Designing an antibody against a DUF6294 protein

How does an antibody grip a surface where opposite charges lie close together? This site, on a DUF6294 domain-containing protein from a Candidatus Rokubacteria bacterium, spreads acids and arginines over strands and loops, among tyrosines and small side chains. A charge that suits one neighbor may repel the next.

The target sequence: MAIFPSVGGRRGFKSWTWSDWTIGDLHLEYGTLTLESRGRAHFECVTYTTRRNGPDHWWAGFSLETREGVKLHAEPPRAGIAMPDDGPGVRYRWSFDFSYEASNFARIARVVQNAAR

The starting antibody Fv, with heavy and light variable domains: VH: EVQLQESGPSLVKPSQTLSLTCSVTGDSNTNILRSWIRKFPGNKLEYMGYIDGRGNTYYHPSLKSRISITRDTSKNQYYLQLNSVTTEDTATYYCARGSSSYWGQGTSVTVSS VL: DIVLTQSPATLSVTPGDSVSLSCRASQSVQDFLHWYQQKSHESPRLLIKYATILESGIPSRFSGSGSGTDFTLSINSVETEDFGMYFCQQDKNDPSTFGGGTKLEIK

Backbone model:
Amino acid sequence: MAIFPSVGGRRGFKSWTWSDWTIGDLHLEYGTLTLESRGRAHFECVTYTTRRNGPDHWWAGFSLETREGVKLHAEPPRAGIAMPDDGPGVRYRWSFDFSYEASNFARIARVVQNAAR
Amino acid sequence: EVQLQESGPSLVKPSQTLSLTCSVTGDSNTNILRSWIRKFPGNKLEYMGYIDGRGNTYYHPSLKSRISITRDTSKNQYYLQLNSVTTEDTATYYCARGSSSYWGQGTSVTVSS
Amino acid sequence: DIVLTQSPATLSVTPGDSVSLSCRASQSVQDFLHWYQQKSHESPRLLIKYATILESGIPSRFSGSGSGTDFTLSINSVETEDFGMYFCQQDKNDPSTFGGGTKLEIK
């Protein structure tokens, strides 16, 4: 499911989703970045690890860009919660917020997640 | 575009081993969990187990002594073996991707003399 | 094992009615509760994930609510294609388990 930018509303929002993204043993099962027109961003996701020698972290950062690829905001990667050596039967829900310049909301048309382990 | 296709015998005799293959096309991710789920007559679903990207498995405790899930990542195929079947193992068997977000078409298996 | 109890077992409705299907867990599954539709001779189709999130491609007349132990799938203005079986699933704890299903049928 994707939420497209609102047209005509004062309190619009935009969202991007990722599903089943794997980097080695790290898995982002589902994740959503939601931008509010007031300049607030919320990332929320479910992750797990298949590695037994933890702890592991999914690192997430974001580039907010125009349609042409001009970077309007670069949010550096930060570590998600620690995922102890529990194996893949345990899912972890976590989130974080960040701010971006509200006047850029209308121009943001793409998001790149810069993920790492 | 992802397709999961189960294959194997539709009839197995009691005490034999049921062997099923899940063939995956349109998805090159070998690190994601692959699951086996079955549906009994009467619409009861049972999550049988999974195999992860490292080859580690989880099996439902009621099946642990009889079940084996394996894989051949070079063929993008996943296998279910269920030993010593009885008529109570008659079901439709599905393979599934990840947290069961996408299911194969299923294959009907009858265990009968 | 976490037991999921779905009610009612059968729900007979006329197209255009709005309905709610219940799923109750024997212990908290937080929001790790998912809803599936299965029509005759088809595979289960994911409708709602994580209790409230509509799966891509699923009509907006479907919605989910609840957390912890009590969950609801709602269908606003049932259409003829909606008749069939509905299952809830938890994957908070291994083994993952399913509810017994609710049959939605035409009155």

All structures and binding changes here come from computer prediction, with nothing measured in the lab. The prefixes H: and L: mark the antibody's heavy and light chains, each numbered sequentially, and residues without a prefix belong to the target. Each step is compared with the parent sequence, the best design up to that point.

1. Suppose we put isoleucine in place of H:Tyr50, tyrosine in place of L:Phe32, valine in place of L:Leu54 and arginine in place of L:Glu55. What happens to binding? It is predicted to fall sharply, with no reliable docking, so the parent stays. In the parent, H:Tyr50 rests on Pro88 and L:Phe32 on Val46 and Arg91, while the other two make no lasting contact. The altered rings are the natural suspects, but no single replacement can be blamed.

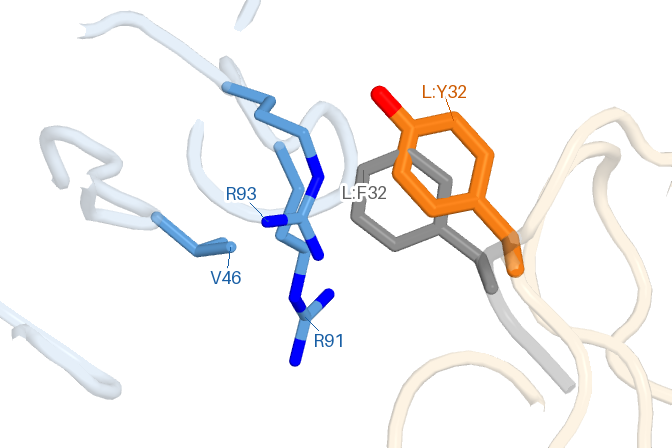
Tyrosine in place of L:Phe32, overlaid on the parent's pose near Val46, Arg91 and Arg93, with the old side chain gray, the new one orange and target residues blue. Each close-up shows one of several predicted models, with close polar atoms joined by dashes; the text counts only contacts that most of the models share.

2. Does a variant with glycine in place of H:Asn31, valine in place of H:Ile32, alanine in place of H:Ser99 and arginine in place of H:Ser100 bind more tightly than the parent? Yes, the model says, and all four carry forward. H:Gly31 largely gives up the packing on Thr22, while H:Val32 still lies against Asp20. Position H:99 trades hydrogen bonds to Glu29 and Arg91 for a backbone bond to Asp20, and H:Asn29 gains one to Asp20's backbone. H:Arg100 reaches Glu29 for a salt bridge that serine did not offer, though it also nears the positive Arg91. Better anchoring around the acids may explain the gain, but the credit belongs to the set.

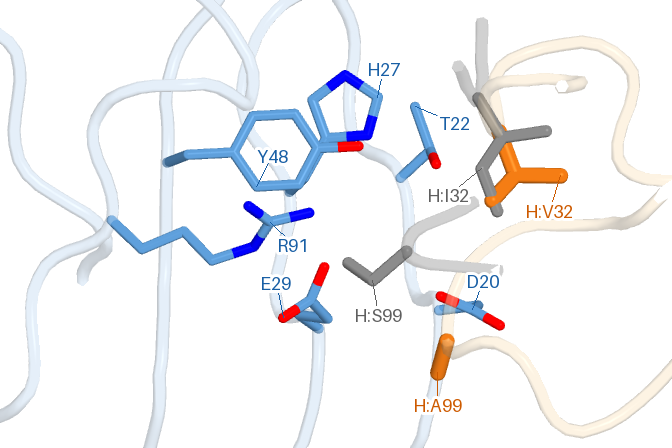
Valine in place of H:Ile32 and alanine in place of H:Ser99, with Asp20, Thr22, His27, Glu29, Tyr48 and Arg91.

3. Is binding preserved with aspartate in place of H:Arg100, glutamine in place of L:Asp31, arginine in place of L:Tyr50 and valine in place of L:Ile53? No, predicted binding drops steeply, and the model finds no convincing arrangement. The parent has salt bridges from H:Arg100 to Glu29 and from L:Asp31 to Arg93. Its L:Tyr50 hydrogen-bonds to Glu29 and covers Tyr30 and Val46, with L:Ile53 also against Tyr30. Charge pairing and packing are disturbed together, so we cannot separate their costs.

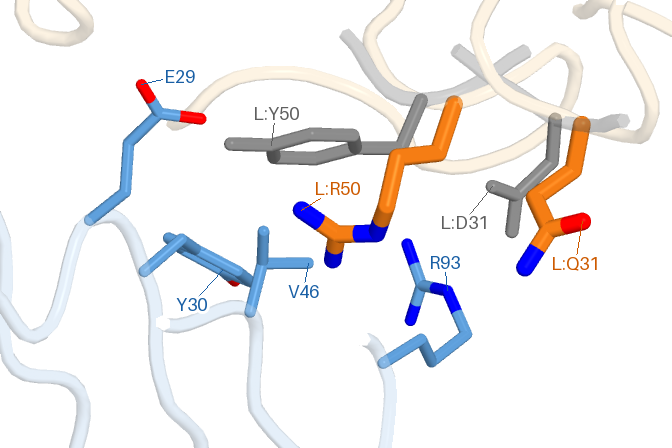
Arginine in place of L:Tyr50 and glutamine in place of L:Asp31, overlaid on the parent's pose with Glu29, Tyr30, Val46 and Arg93.

4. What happens with glutamate in place of L:Phe32 and glutamine in place of L:Asp91? Computed binding decreases greatly, leaving no trustworthy complex. The parent's L:Asp91 lies near the like-charged Glu29, but packs against Arg91 and holds it by a salt bridge and a backbone hydrogen bond. Glutamate at L:32 might seem a good partner for that arginine, yet it lacks the broad nonpolar face that phenylalanine lays over Val46. Either replacement could be responsible.

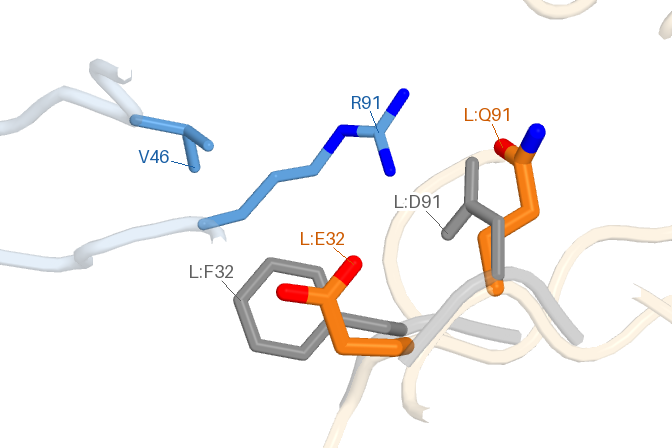
Glutamate in place of L:Phe32 and glutamine in place of L:Asp91, overlaid on the parent's pose with Val46 and Arg91.

5. Do tyrosine in place of H:Asp52 and arginine in place of L:Tyr50 tighten binding? No, it is predicted to be far weaker, and the docking is uncertain. H:Asp52 sits against Thr50, where a large ring may not fit. Arginine could in principle pair with Glu29, but would be a poor substitute for the aromatic face on Tyr30 and Val46. It has now appeared in two much weaker predictions, though never alone.

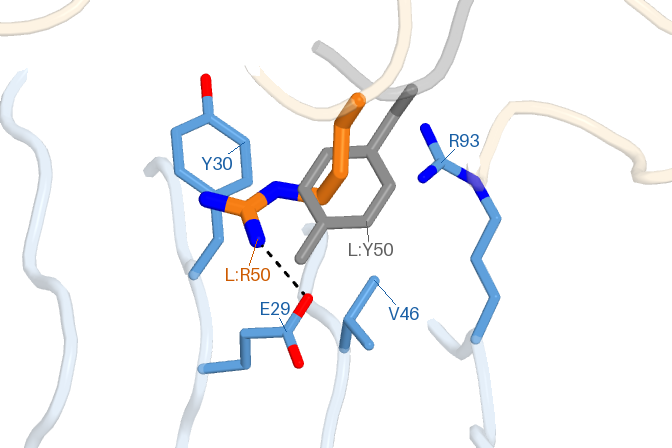
Arginine in place of L:Tyr50, with Glu29, Tyr30, Val46 and Arg93.

6. Does binding survive threonine in place of H:Gly98 and asparagine in place of L:Asp31? No, the prediction is much poorer, with no dependable binding geometry. H:Gly98 only grazes Asp20, but a branched side chain could crowd or reshape this third heavy-chain loop. Asparagine keeps aspartate's shape while removing the charge that pairs with Arg93. Both explanations are plausible.

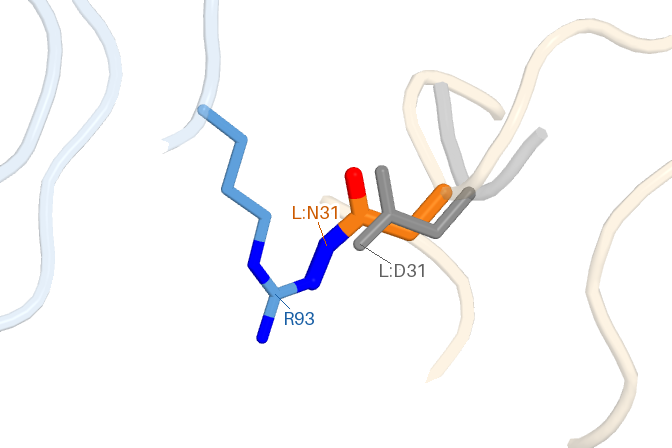
Asparagine in place of L:Asp31, with Arg93.

7. Now take lysine in place of L:Asp91, on its own. What does binding do? It is predicted to increase, and the lysine joins the parent sequence. The salt bridge to Arg91 gives way to neighboring positive charges, but an acid is also removed from beside Glu29. Elsewhere, H:Leu33 meets His27, H:Asn56 hydrogen-bonds to Asp25, and H:Tyr50 moves from Pro88 to Thr50. H:Arg54 stops packing on Asp25, and H:Arg100 loses its bridge to Glu29. Relief near Glu29 and this resettling may outweigh the losses, though the local contacts alone do not explain the gain.

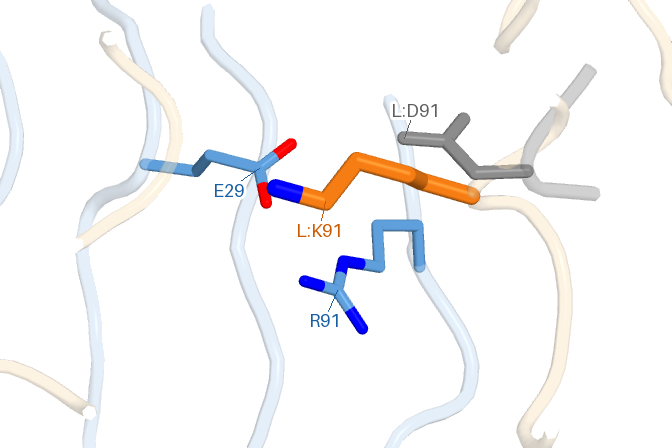
Lysine in place of L:Asp91, with Glu29 and Arg91.

8. Does proline in place of H:Arg54 give a tighter binder? No, modelled binding is about equal, and the parent is kept. The arginine, in the second heavy-chain loop, packs on Gly24 and lies near the like-charged Arg117. Proline keeps the Gly24 contact without the charge, which suggests that the long basic side chain brings little net benefit here.

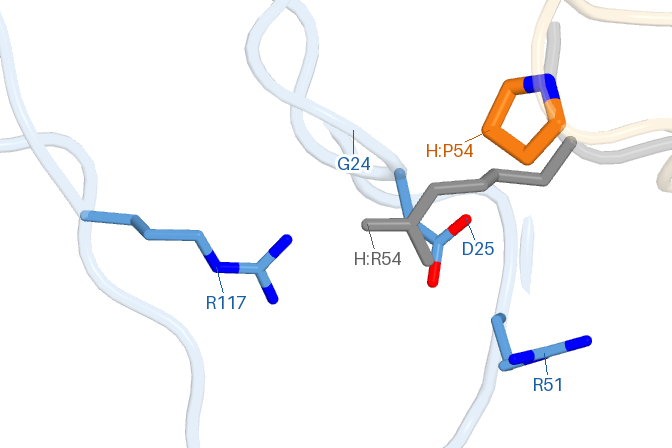
Proline in place of H:Arg54, with Gly24, Asp25, Arg51 and Arg117.

9. Is binding preserved with phenylalanine in place of H:Tyr50? Yes, it is essentially unchanged in the prediction, so tyrosine stays. The new ring still lies on Thr50 and also reaches Pro88 and Gly89. H:Asp52 takes up packing and a hydrogen bond with His27 as H:Leu33 lets go, and H:Arg54 returns to Asp25. The hydroxyl appears dispensable.

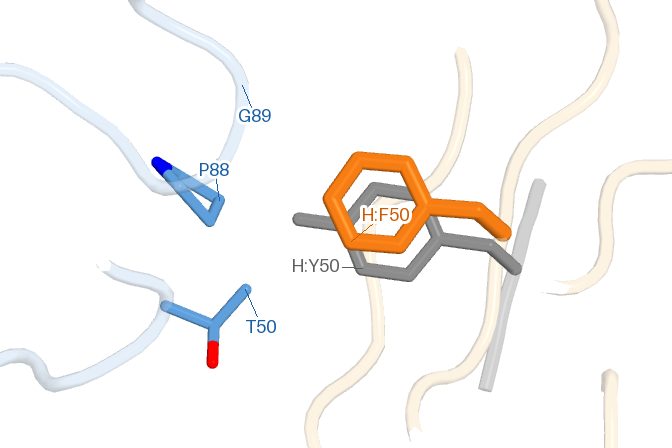
Phenylalanine in place of H:Tyr50, with Thr50, Pro88 and Gly89.

10. What follows from glutamate in place of H:Tyr50 and aspartate in place of L:Asn93? Expected binding falls a long way, and the model cannot place the antibody with confidence. L:Asn93 merely brushes Val90, whereas H:Tyr50 packs on Thr50. A charged group, which prefers water, probably suits that packing role poorly, although the second new acid may contribute.

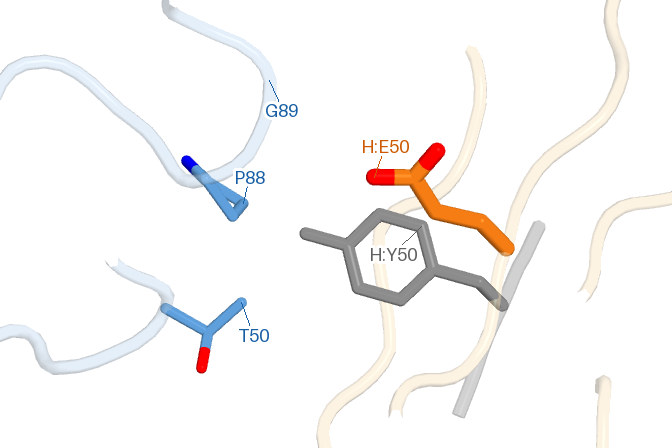
Glutamate in place of H:Tyr50, with Thr50, Pro88 and Gly89.

11. Is the variant with serine in place of H:Tyr50 and tryptophan in place of L:Asp94 a tighter binder than the parent? No, it is predicted to be weaker. Tryptophan packs on Pro88, which aspartate only skimmed, and H:Tyr58 gains a hydrogen bond to the backbone of Thr50. But serine makes no lasting target contact, H:Leu33 leaves His27, and H:Asn56 loses its bond to Asp25. The new ring apparently does not make up for these losses.

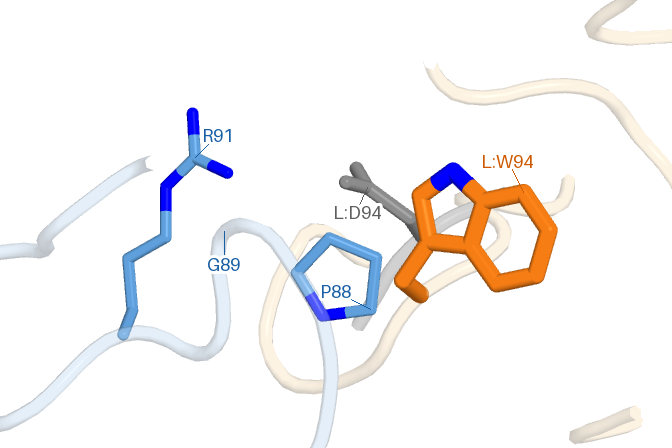
Tryptophan in place of L:Asp94, with Pro88, Gly89 and Arg91.

12. Does binding hold with phenylalanine in place of L:Asp31? No, the computed loss is large. The ring does find packing, against Val46 and Arg93, but the salt bridge to Arg93 is gone. With only one replacement involved, we can infer that this spot in the first light-chain loop is better served by a charge pair than by extra nonpolar surface.

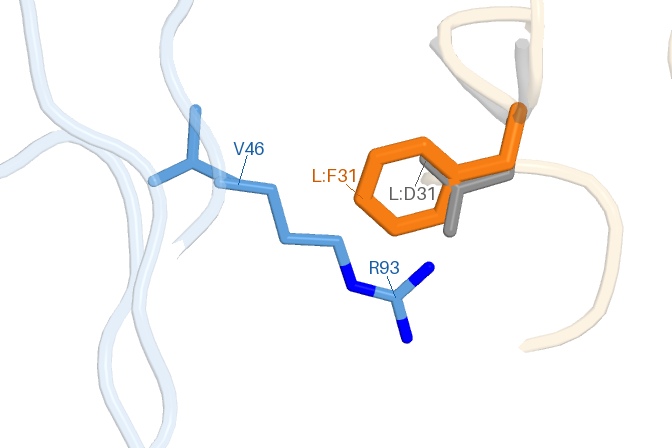
Phenylalanine in place of L:Asp31, with Val46 and Arg93.

13. And if we introduce aspartate in place of H:Tyr50, with nothing else? Predicted binding decreases sharply. The short acid loses the packing on Thr50 and finds no stable partner. Of the residues tried here, only phenylalanine has matched tyrosine, which points to a need for an aromatic ring.

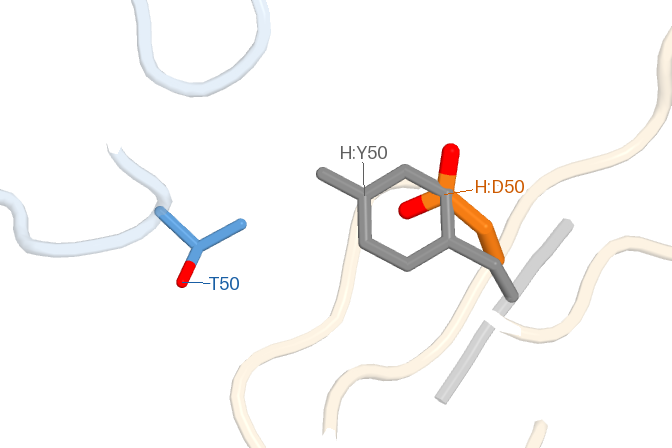
Aspartate in place of H:Tyr50, with Thr50.

14. Do alanine in place of H:Gly31 and asparagine in place of L:Phe32 strengthen binding? No, it is modelled as far weaker, without a credible docked structure. H:Gly31 lightly touches Thr22 and His27, and alanine adds only a methyl group. Asparagine removes the ring lying on Val46 and Arg91, which seems the likelier cause, though the pair leaves this unproven.

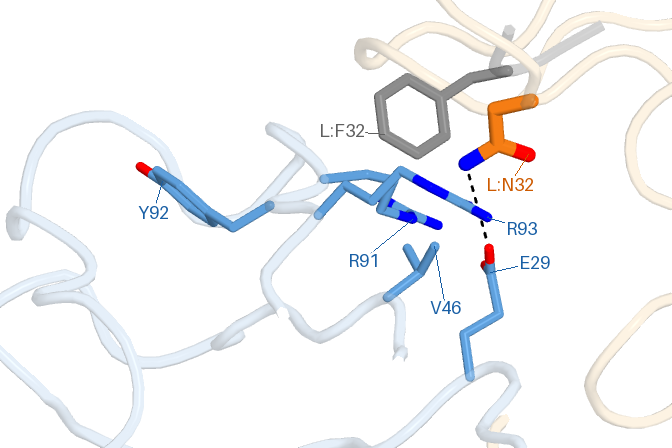
Asparagine in place of L:Phe32, with Glu29, Val46, Arg91, Tyr92 and Arg93.

15. Is binding maintained with lysine in place of L:Asp31? No, the model shows it reduced. Lysine hardly touches Arg93, and new packing of L:Phe32 on Tyr92 does not appear to compensate. The drop is smaller than with phenylalanine, so repulsion cannot be the whole story. What every replacement tried here shares is the loss of the negative partner for Arg93.

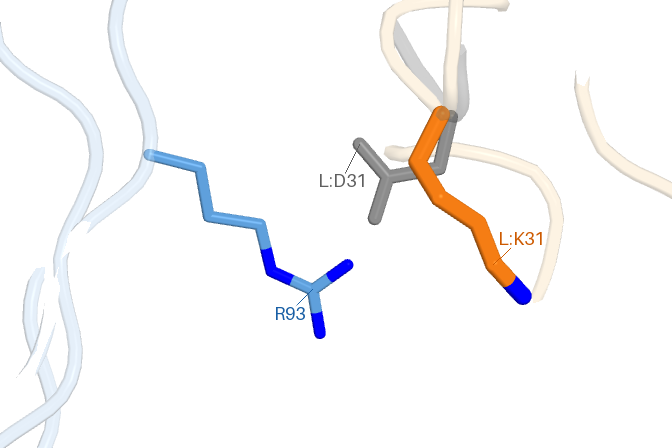
Lysine in place of L:Asp31, with Arg93.

16. What happens to binding with glutamate in place of H:Gly55 and phenylalanine in place of H:Tyr58? It is predicted to increase, and both are kept. Neither new residue makes steady contact with the target, and the tyrosine's faint touch on Arg52 disappears. Nearby, H:Asp52 packs on and hydrogen-bonds to His27, H:Arg54 packs on Asp25, and H:Leu33 leaves His27. The effect may be indirect, through the second heavy-chain loop, but the same shifts brought no gain in step 9, so the contacts leave it unexplained.

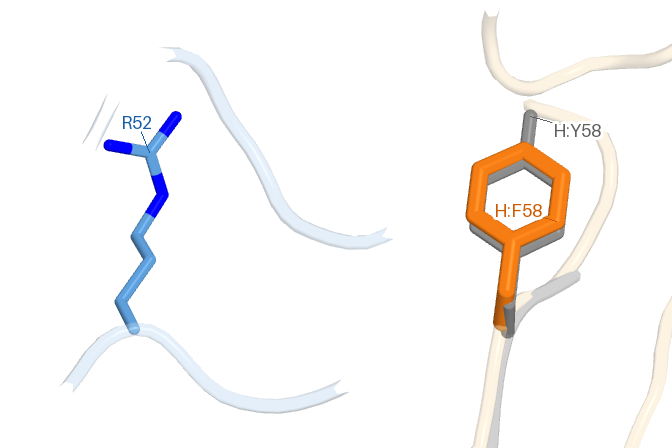
Phenylalanine in place of H:Tyr58, with Arg52.

That variant is the best overall, with a confidently modelled interface and predicted binding far better than the start. It carries H:Gly31, H:Val32, H:Glu55, H:Phe58, H:Ala99, H:Arg100 and L:Lys91.

Its sequence: VH: EVQLQESGPSLVKPSQTLSLTCSVTGDSNTGVLRSWIRKFPGNKLEYMGYIDGRENTFYHPSLKSRISITRDTSKNQYYLQLNSVTTEDTATYYCARGARSYWGQGTSVTVSS VL: DIVLTQSPATLSVTPGDSVSLSCRASQSVQDFLHWYQQKSHESPRLLIKYATILESGIPSRFSGSGSGTDFTLSINSVETEDFGMYFCQQKKNDPSTFGGGTKLEIK

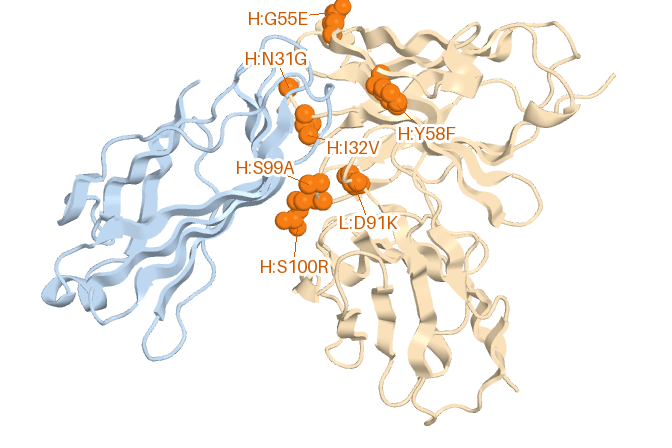
The whole final complex, with the target pale blue, the antibody pale orange and side chains that differ from the start as orange spheres.

So what does this target want? The predictions most clearly favor an acid at L:31 facing Arg93 and an aromatic ring, tyrosine or phenylalanine, at H:50 against Thr50. They also favor keeping L:Phe32 on Val46 and Arg91, and L:Tyr50 on Tyr30, Val46 and Glu29, although those rings were only replaced alongside other residues. At L:91, lysine does better than aspartate despite the neighboring Arg91.

In the final model, Asp20 is held by a salt bridge from H:Arg97, packing from H:Val32 and hydrogen bonds involving H:Asn29 and H:Ala99. The small polar side chains of H:Asp52 and H:Asn56 bond to Thr50, and to His27 and Asp25 respectively. Position H:54 accepts either arginine or proline.

The predictions argue against removing the acid at L:31 and against trading the interface rings for small or charged side chains. They also warn against judging a charge by one neighbor alone, because on this surface the next one may have the opposite sign.